# A nanobody against a bacterial SCP2 domain

The site on this bacterial SCP2 sterol-binding domain-containing protein is a largely helical surface, rich in exposed methionines, with charged and polar groups along its edge. A binder has to cover that greasy patch closely while finding partners for the polar atoms beside it. All structures and outcomes here are model predictions, and none has been tested experimentally.

Target: MSTPKDIFETRIANKTANADLQKKINAVFRFDLSGPQGGTWIVDFKPGTAGVRQAPEQAQCTVGLTDTDFLAMLDGQMDPTRAFMSGKIKVTGEMMLAMKLGQLFQ

Starting nanobody: QVQLQESGGGLVQAGGSLRLSCAGSGRTSRITGMAWFRQAPGKEREFVSSIFLDDGDTVYRDSVKGRFTIARDNAANAVYLQMNSLKPEDTAVYYCAASLANFFLFYWGQGTQVTVSS

Modelled complex:
Amino acid sequence: MSTPKDIFETRIANKTANADLQKKINAVFRFDLSGPQGGTWIVDFKPGTAGVRQAPEQAQCTVGLTDTDFLAMLDGQMDPTRAFMSGKIKVTGEMMLAMKLGQLFQ
Amino acid sequence: QVQLQESGGGLVQAGGSLRLSCAGSGRTSRITGMAWFRQAPGKEREFVSSIFLDDGDTVYRDSVKGRFTIARDNAANAVYLQMNSLKPEDTAVYYCAASLANFFLFYWGQGTQVTVSS
């Protein structure tokens, strides 16, 4: 089974390398995952610095959720919008940037 | 676009009740859920309660379960938050939020102040 670390380092990292997505998103996100497979990942879509790294850096938009909910969303078992409206996802910082994250869950 | 307008806030003594309303206007046909969040001074905005329009499912933050009830007005694009047994820690600006179909798309109201005095 894929772990959050595997997903950030493969699937999400591939998306950050996409120049069209960098232009459309052009922002830095922080994911704070709780649970046994949790951690802090920076997902950077800014041209020139794009990439994924596991680090406790500040970001424009911070997304907090459990490791299991994160995996469920990536597997299509949980709708991210419903998860936010159910209090399963905590978004801080520039909350409007969260609307650009839909491309990560496809 | 969707506009959300909260009302019903005010000053109330501990143990009292208030009923918040959130009315939606504009392109409301695509709203999939409505929720209440709150923000106390110096704190981050936190989830309070939600109702989903497709199945009527409701969700509550643990600290308000049994005291707060969210309900939808079937005749209007509105949701209500009935707040009973209010405590000083419930003091906050209460915000209405609405989700739309497809992706992370949310609209927020301007907020209504709730102040619970001891």

Numbering runs sequentially along each chain and follows no antibody scheme. Every swap was made in the binder.

At the start, binder residues A35, F47, S50, F52, S99 and F106 surrounded target M85. Three CDR2 aspartates, D54, D55 and D57, formed salt bridges with target R82, while F104 in CDR3 lay against a mostly hydrophobic patch around target P80 and M99. This design was the first running best.

## S to M at position 50

Swapping S to M at position 50 in CDR2 gave far lower predicted affinity than the running best. The serine had hydrogen-bonded to the backbone of target M85, and the variant could not be placed reliably on the target. Methionine lacks the hydroxyl and needs more room, either of which could explain the loss.

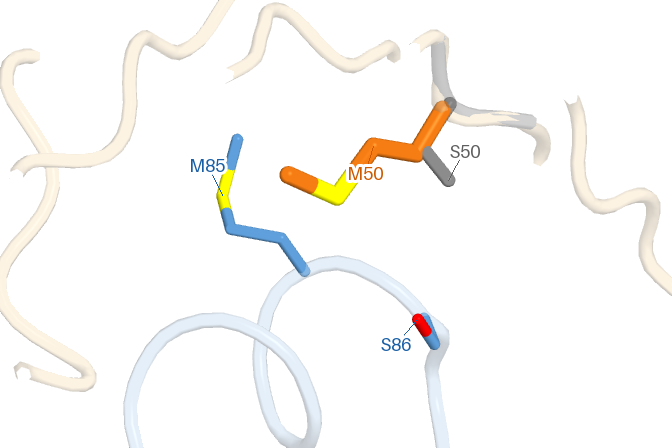
S to M at position 50, laid onto the earlier pose beside target M85 and S86, with the old side chain gray, the new one orange and target residues blue. Only one of the repeated predictions is pictured each time, with dashes for its possible hydrogen bonds; the text follows the consensus of the predictions, so the two can differ.

## A to V at position 98, F to L at position 104, F to Y at position 106

With these three CDR3 swaps, the binder was predicted to bind about as well as the running best, which stayed in place. Binder position 98 only grazed target M85 with either residue. L104 kept target P80 and L101, gained F84 and a backbone hydrogen bond to T81, and gave up target A98 and M99. Y106 held target F84 but lost T81 and M85. Gains and losses may have cancelled.

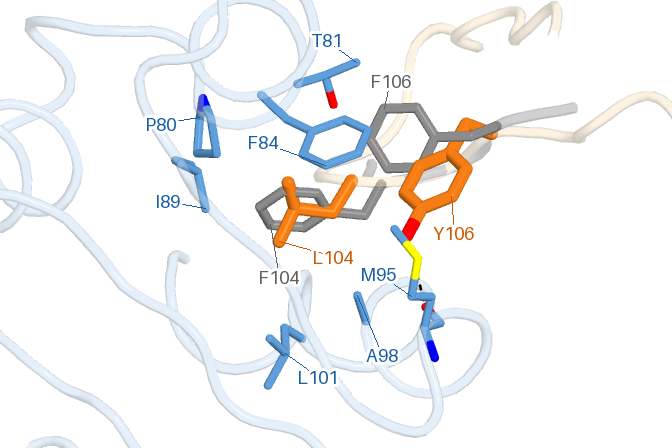
F to L at position 104 and F to Y at position 106, with target P80, T81, F84 and L101 among the residues drawn.

## F to Y at position 52

With F to Y at position 52 in CDR2, the modelled complex seemed far more loosely bound. The phenylalanine had rested against target R82 and M85, whereas the tyrosine variant had no dependable binding geometry. Only a hydroxyl was added, which suggests little tolerance for extra size there.

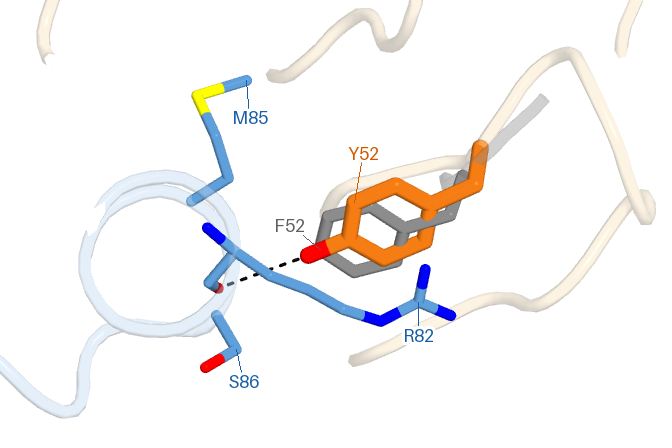
F to Y at position 52, with target R82, M85 and S86.

## F to S at position 103

Swapping F to S at position 103 in CDR3 was predicted to strengthen binding, and the variant became the running best. Both residues hydrogen-bonded to target T81 through their backbone, so the contacts did not explain the gain. Serine may have suited the loop better than a ring with no steady packing partner on the target.

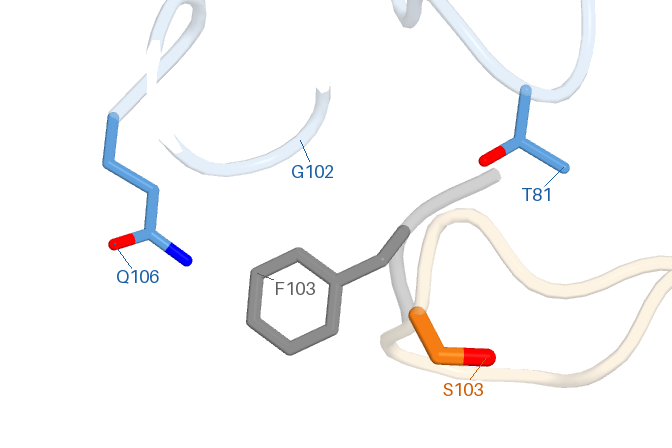
F to S at position 103, with target T81, G102 and Q106.

## F to W at position 104

The swap of F to W at position 104 underperformed the running best in predicted binding. The larger ring kept target P80, M99, L101 and G102 and reached F105, but lost target T81 and A98. Elsewhere, binder A97 met target M85. In this setting, the extra reach apparently did not repay the altered fit.

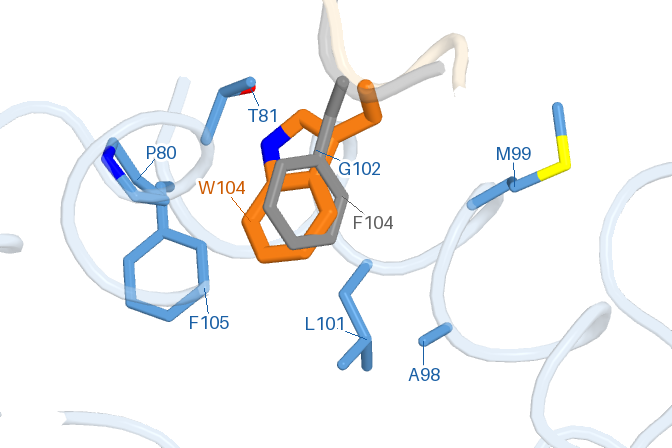
F to W at position 104, with the target patch that includes P80, M99, L101 and F105.

## S to T at position 99, F to L at position 106

Predicted affinity was far lower with S to T at position 99 and F to L at position 106. T99 added target T81 to the serine's contact with M85. L106 kept target F84 and M85 but lost T81, as did binder F104. A branched residue and a smaller hydrophobe may have reshaped CDR3, though their effects could not be separated.

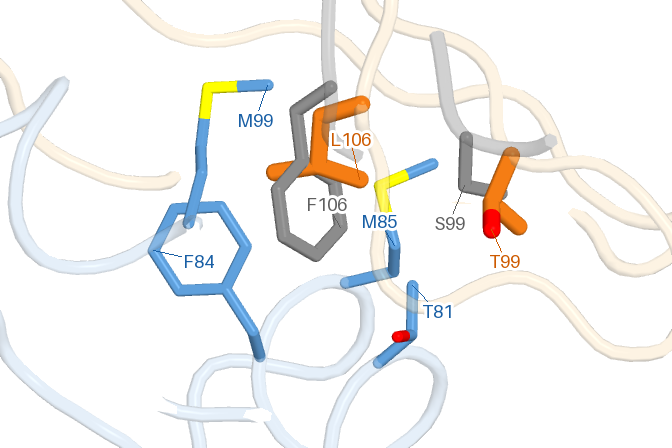
S to T at position 99 and F to L at position 106, with target T81, F84, M85 and M99.

## S to A at position 99

Swapping S to A at position 99 left a far weaker predicted binder. Alanine still touched target M85, but contacts changed well beyond it. In the framework, F47 lost target S86 and G87, E44 moved from target T92 to G93, and F37 gained target M95. Binder L100 also gained a backbone hydrogen bond to target T81. The serine hydroxyl may have helped to hold CDR3 in shape and so seat the whole binder.

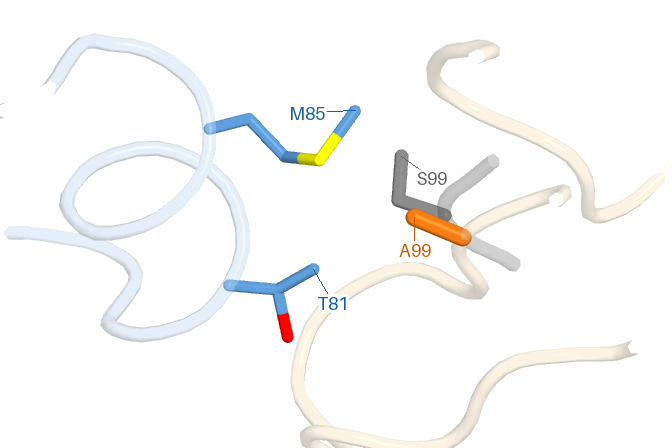
S to A at position 99, with target T81 and M85.

## G to I at position 33

With G to I at position 33 in CDR1, the complex was modelled as far less tightly bound. Glycine had only brushed target M85, while isoleucine pressed against T81, R82 and M85. Binder F106 gained target M99, but binder S99 lost target M85, F104 lost target M99 and W108 lost target F84. The added bulk probably displaced its neighbours.

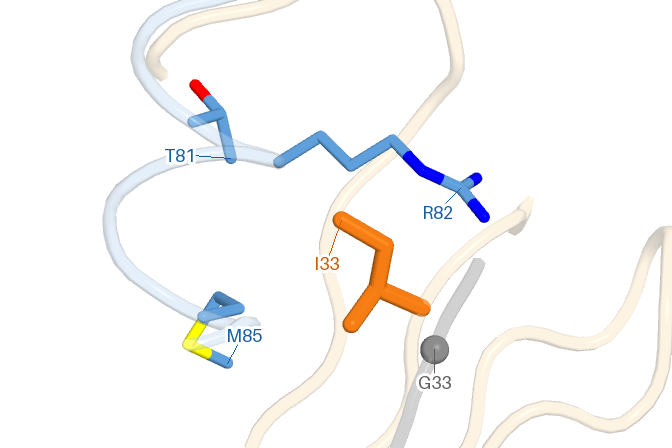
G to I at position 33, with target T81, R82 and M85.

## F to W at position 52, F to Y at position 106

Together, F to W at position 52 and F to Y at position 106 were predicted to weaken binding greatly. W52 kept target R82 and M85 and added a hydrogen bond to S86. Y106 kept target F84 but exchanged T81 and M85 for M99. Since Y106 had appeared in a neutral trial and Y52 had fared badly alone, the larger ring at 52 was the likelier cause, though this was not isolated.

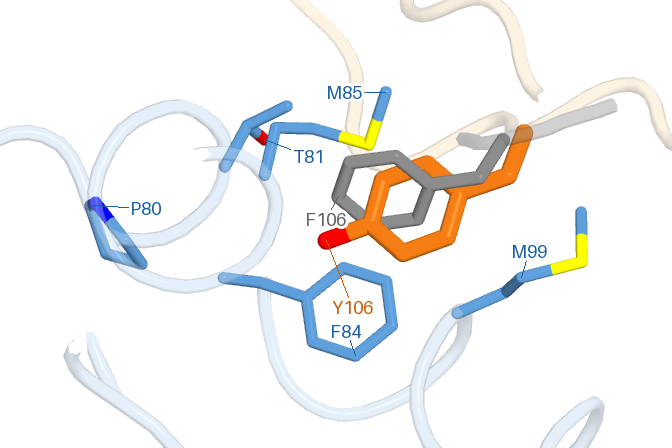
F to Y at position 106, with target P80, T81, F84, M85 and M99.

## A to V at position 35

The swap of A to V at position 35 in CDR1 fell far short of the running best in predicted binding. Alanine had sat against target M85, and with valine no trustworthy arrangement of the complex emerged. Two more methyl groups probably took up space that the methionine needed.

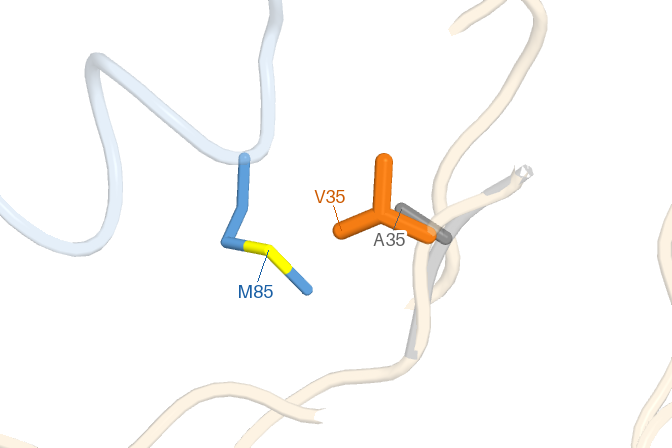
A to V at position 35, laid onto the earlier pose beside target M85.

## S to R at position 99

Swapping S to R at position 99 gave lower predicted affinity. Arginine made a salt bridge with target D79, hydrogen-bonded to T81 and lay along T81, R82 and M85. However, binder S103 lost its backbone hydrogen bond to target T81. The new polar contacts may have softened the cost of replacing serine without covering it.

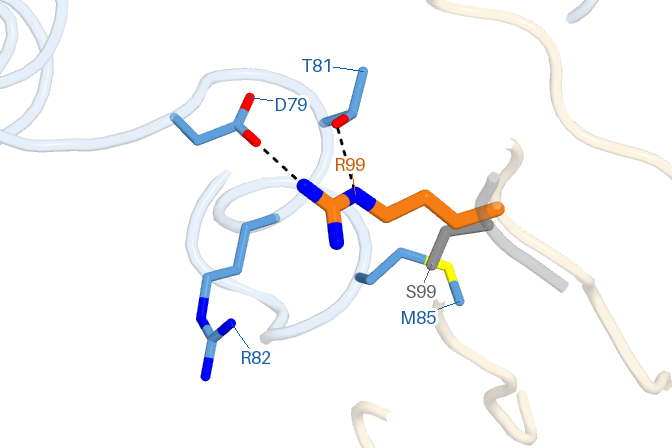
S to R at position 99, with target D79, T81, R82 and M85.

## A to P at position 35, S to R at position 103, F to L at position 104

These three swaps produced a far weaker binder in the prediction. P35 still touched target M85, and R103 kept the backbone bond to target T81. L104 gained target F84 and its own backbone bond to T81, but lost target A98, L101 and G102. The binder shifted, with F47 leaving target S86 and G87 and E44 leaving T92, while F37 gained target M95 and F106 gained target M99. Proline may have distorted the strand beside target M85, but no single swap could be blamed.

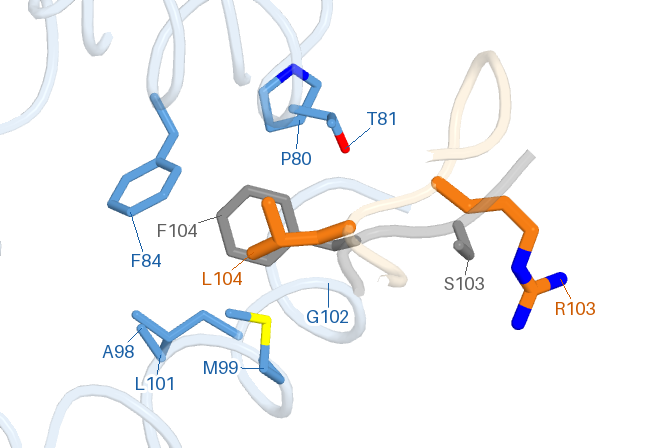
S to R at position 103 and F to L at position 104, with target residues including P80, T81, F84 and M99.

## D to T at position 54, T to K at position 58

With D to T at position 54 and T to K at position 58, both in CDR2, the predicted complex seemed more tightly bound, and this became the running best. T54 only skimmed target R82, giving up the aspartate's salt bridge. Position 58 made no lasting target contact before or after. With binder D55 and D57 still present, a third carboxylate may have been surplus, but the contacts did not show which swap helped.

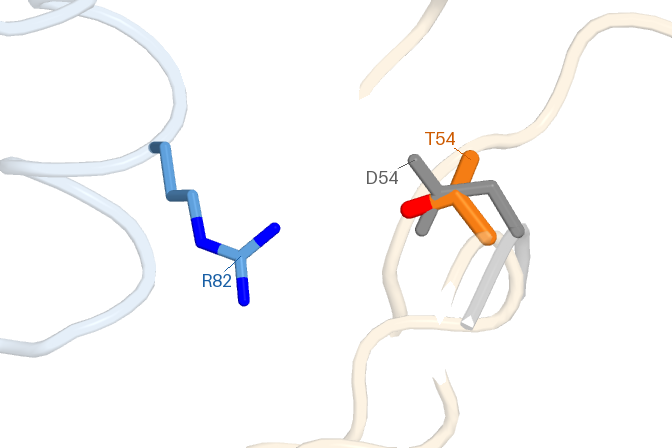
D to T at position 54, with target R82.

## S to A at position 99, F to W at position 104

Combining S to A at position 99 with F to W at position 104 was predicted to weaken binding sharply. A99 remained against target M85. W104 kept target P80 and G102 and gained I89, L101 and F105, but lost target T81, A98 and M99. The result agreed with the earlier trials of each swap alone.

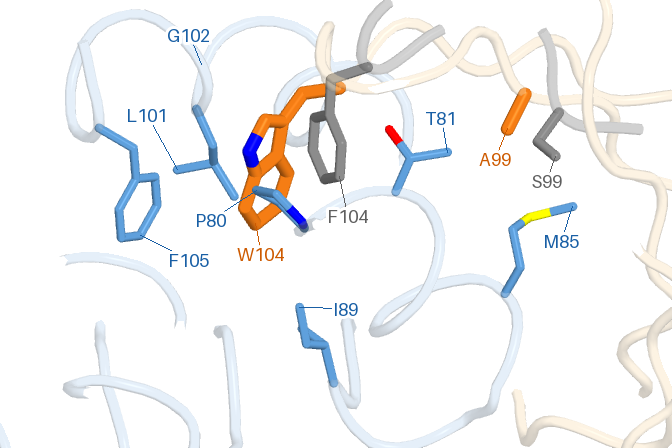
S to A at position 99 and F to W at position 104, with target residues including P80, M85, I89 and F105.

## T to G at position 32, S to K at position 103, F to W at position 104

This set of swaps outperformed the running best in predicted binding and replaced it. Position 32 in CDR1 stayed clear of the target, and K103 kept the backbone bond to target T81. W104 retained packing with target P80, T81, M99 and G102 and added F84, I89 and F105. It also hydrogen-bonded through its own backbone to target T81, and to the backbone of target A98 and M99. Binder E44 gained a hydrogen bond to the backbone of target G93, while binder L105 lost target M99.

Tryptophan offers a broad ring and an NH donor, which could suit a greasy hollow lined with backbone carbonyls. It had lowered predicted binding on its own, however, so the surrounding swaps may have let it settle differently. The gain belonged to the combination.

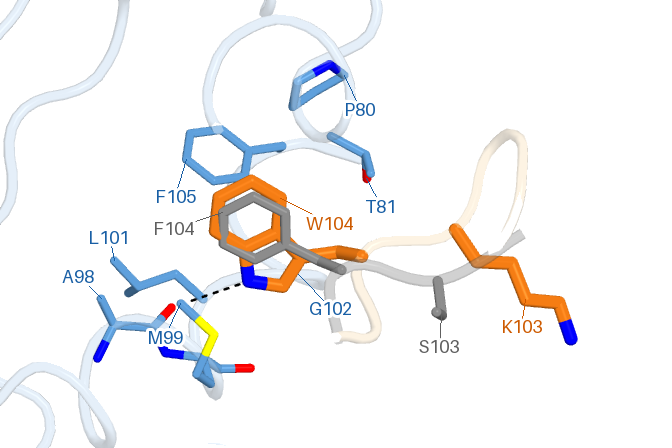
S to K at position 103 and F to W at position 104, with target residues including T81, A98, M99 and F105.

## S to A at position 99, A to K at position 101

Predicted affinity dropped far below the running best with S to A at position 99 and A to K at position 101. A99 kept its contact with target M85, and binder position 101 in CDR3 had no stable target partner with either residue. The contacts offered no explanation, but the earlier alanine trials pointed to the missing serine.

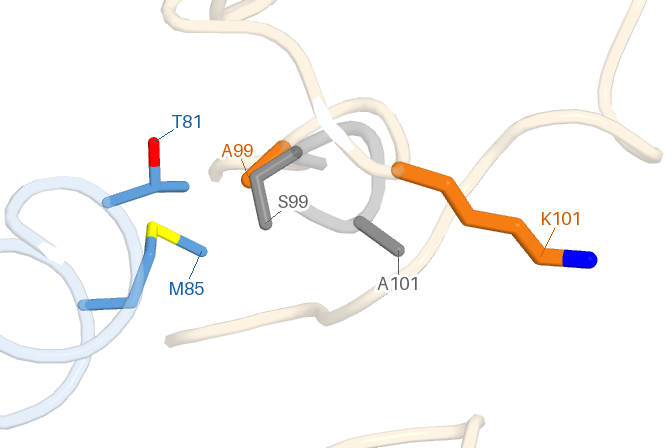
S to A at position 99 and A to K at position 101, with target T81 and M85.

## S to E at position 99

Swapping in E for S at position 99 made the binder far weaker in the model. Glutamate touched target T81 and M85 without forming a salt bridge, and binder K103 lost its backbone bond to target T81. As with arginine, a long side chain seemed to disturb the loop, here with no charge partner to compensate.

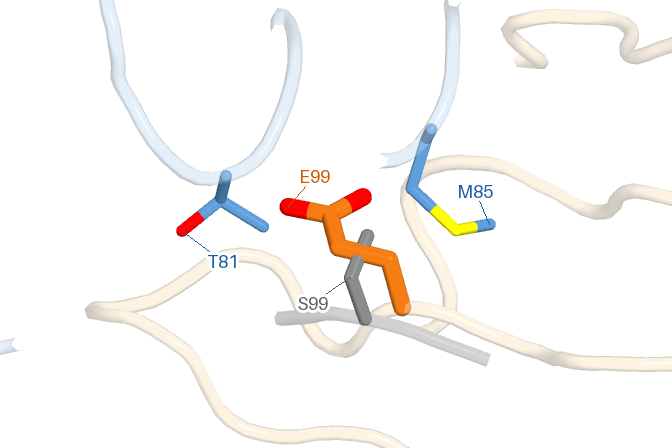
S to E at position 99, with target T81 and M85.

## The final design

The overall best carried T to G at position 32, D to T at position 54, T to K at position 58, F to K at position 103 (by way of S) and F to W at position 104. Its predicted binding was far better than that of the start, and its interface was modelled with confidence.

Final nanobody: QVQLQESGGGLVQAGGSLRLSCAGSGRTSRIGGMAWFRQAPGKEREFVSSIFLTDGDKVYRDSVKGRFTIARDNAANAVYLQMNSLKPEDTAVYYCAASLANKWLFYWGQGTQVTVSS

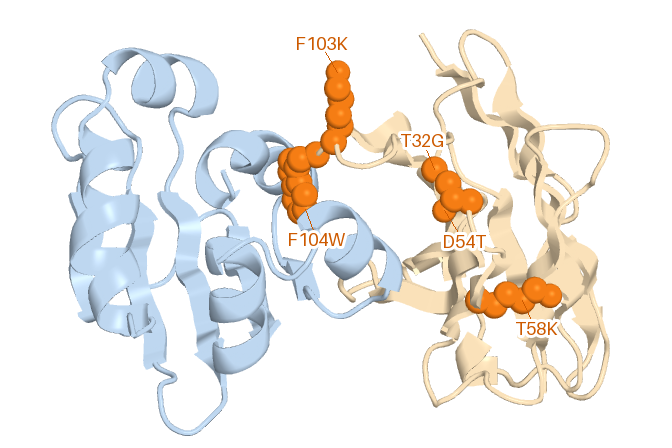
The whole final complex, with the target pale blue, the binder pale orange and side chains that differ from the start as orange spheres.

## What this target wants from a binder

The predictions favored a snug enclosure for target M85, with small residues at binder G33 and A35, a backbone-binding hydroxyl at S50, phenylalanine at 52 and serine at 99. Every variant that enlarged one of these was predicted to bind less well, even when it added contacts. Removing the hydroxyl at 99 was also costly.

Large hydrophobic side chains covered the neighbouring surface. Binder F37, F106 and W108 met target F84, with W108 extending to target M95, M96 and M99, while F47 covered target M85 to G87. Position 104 suited an aromatic ring, though tryptophan was favored only alongside G32 and K103, in a design already carrying T54 and K58.

At the polar edge, the favored design paired binder D55 and D57 with target R82 and did without a third aspartate. Position 103 used its backbone to reach target T81, and both serine and lysine appeared there in improved designs. The predictions argued against crowding target M85, replacing binder S99, or gaining a new contact at the cost of that backbone bond to target T81.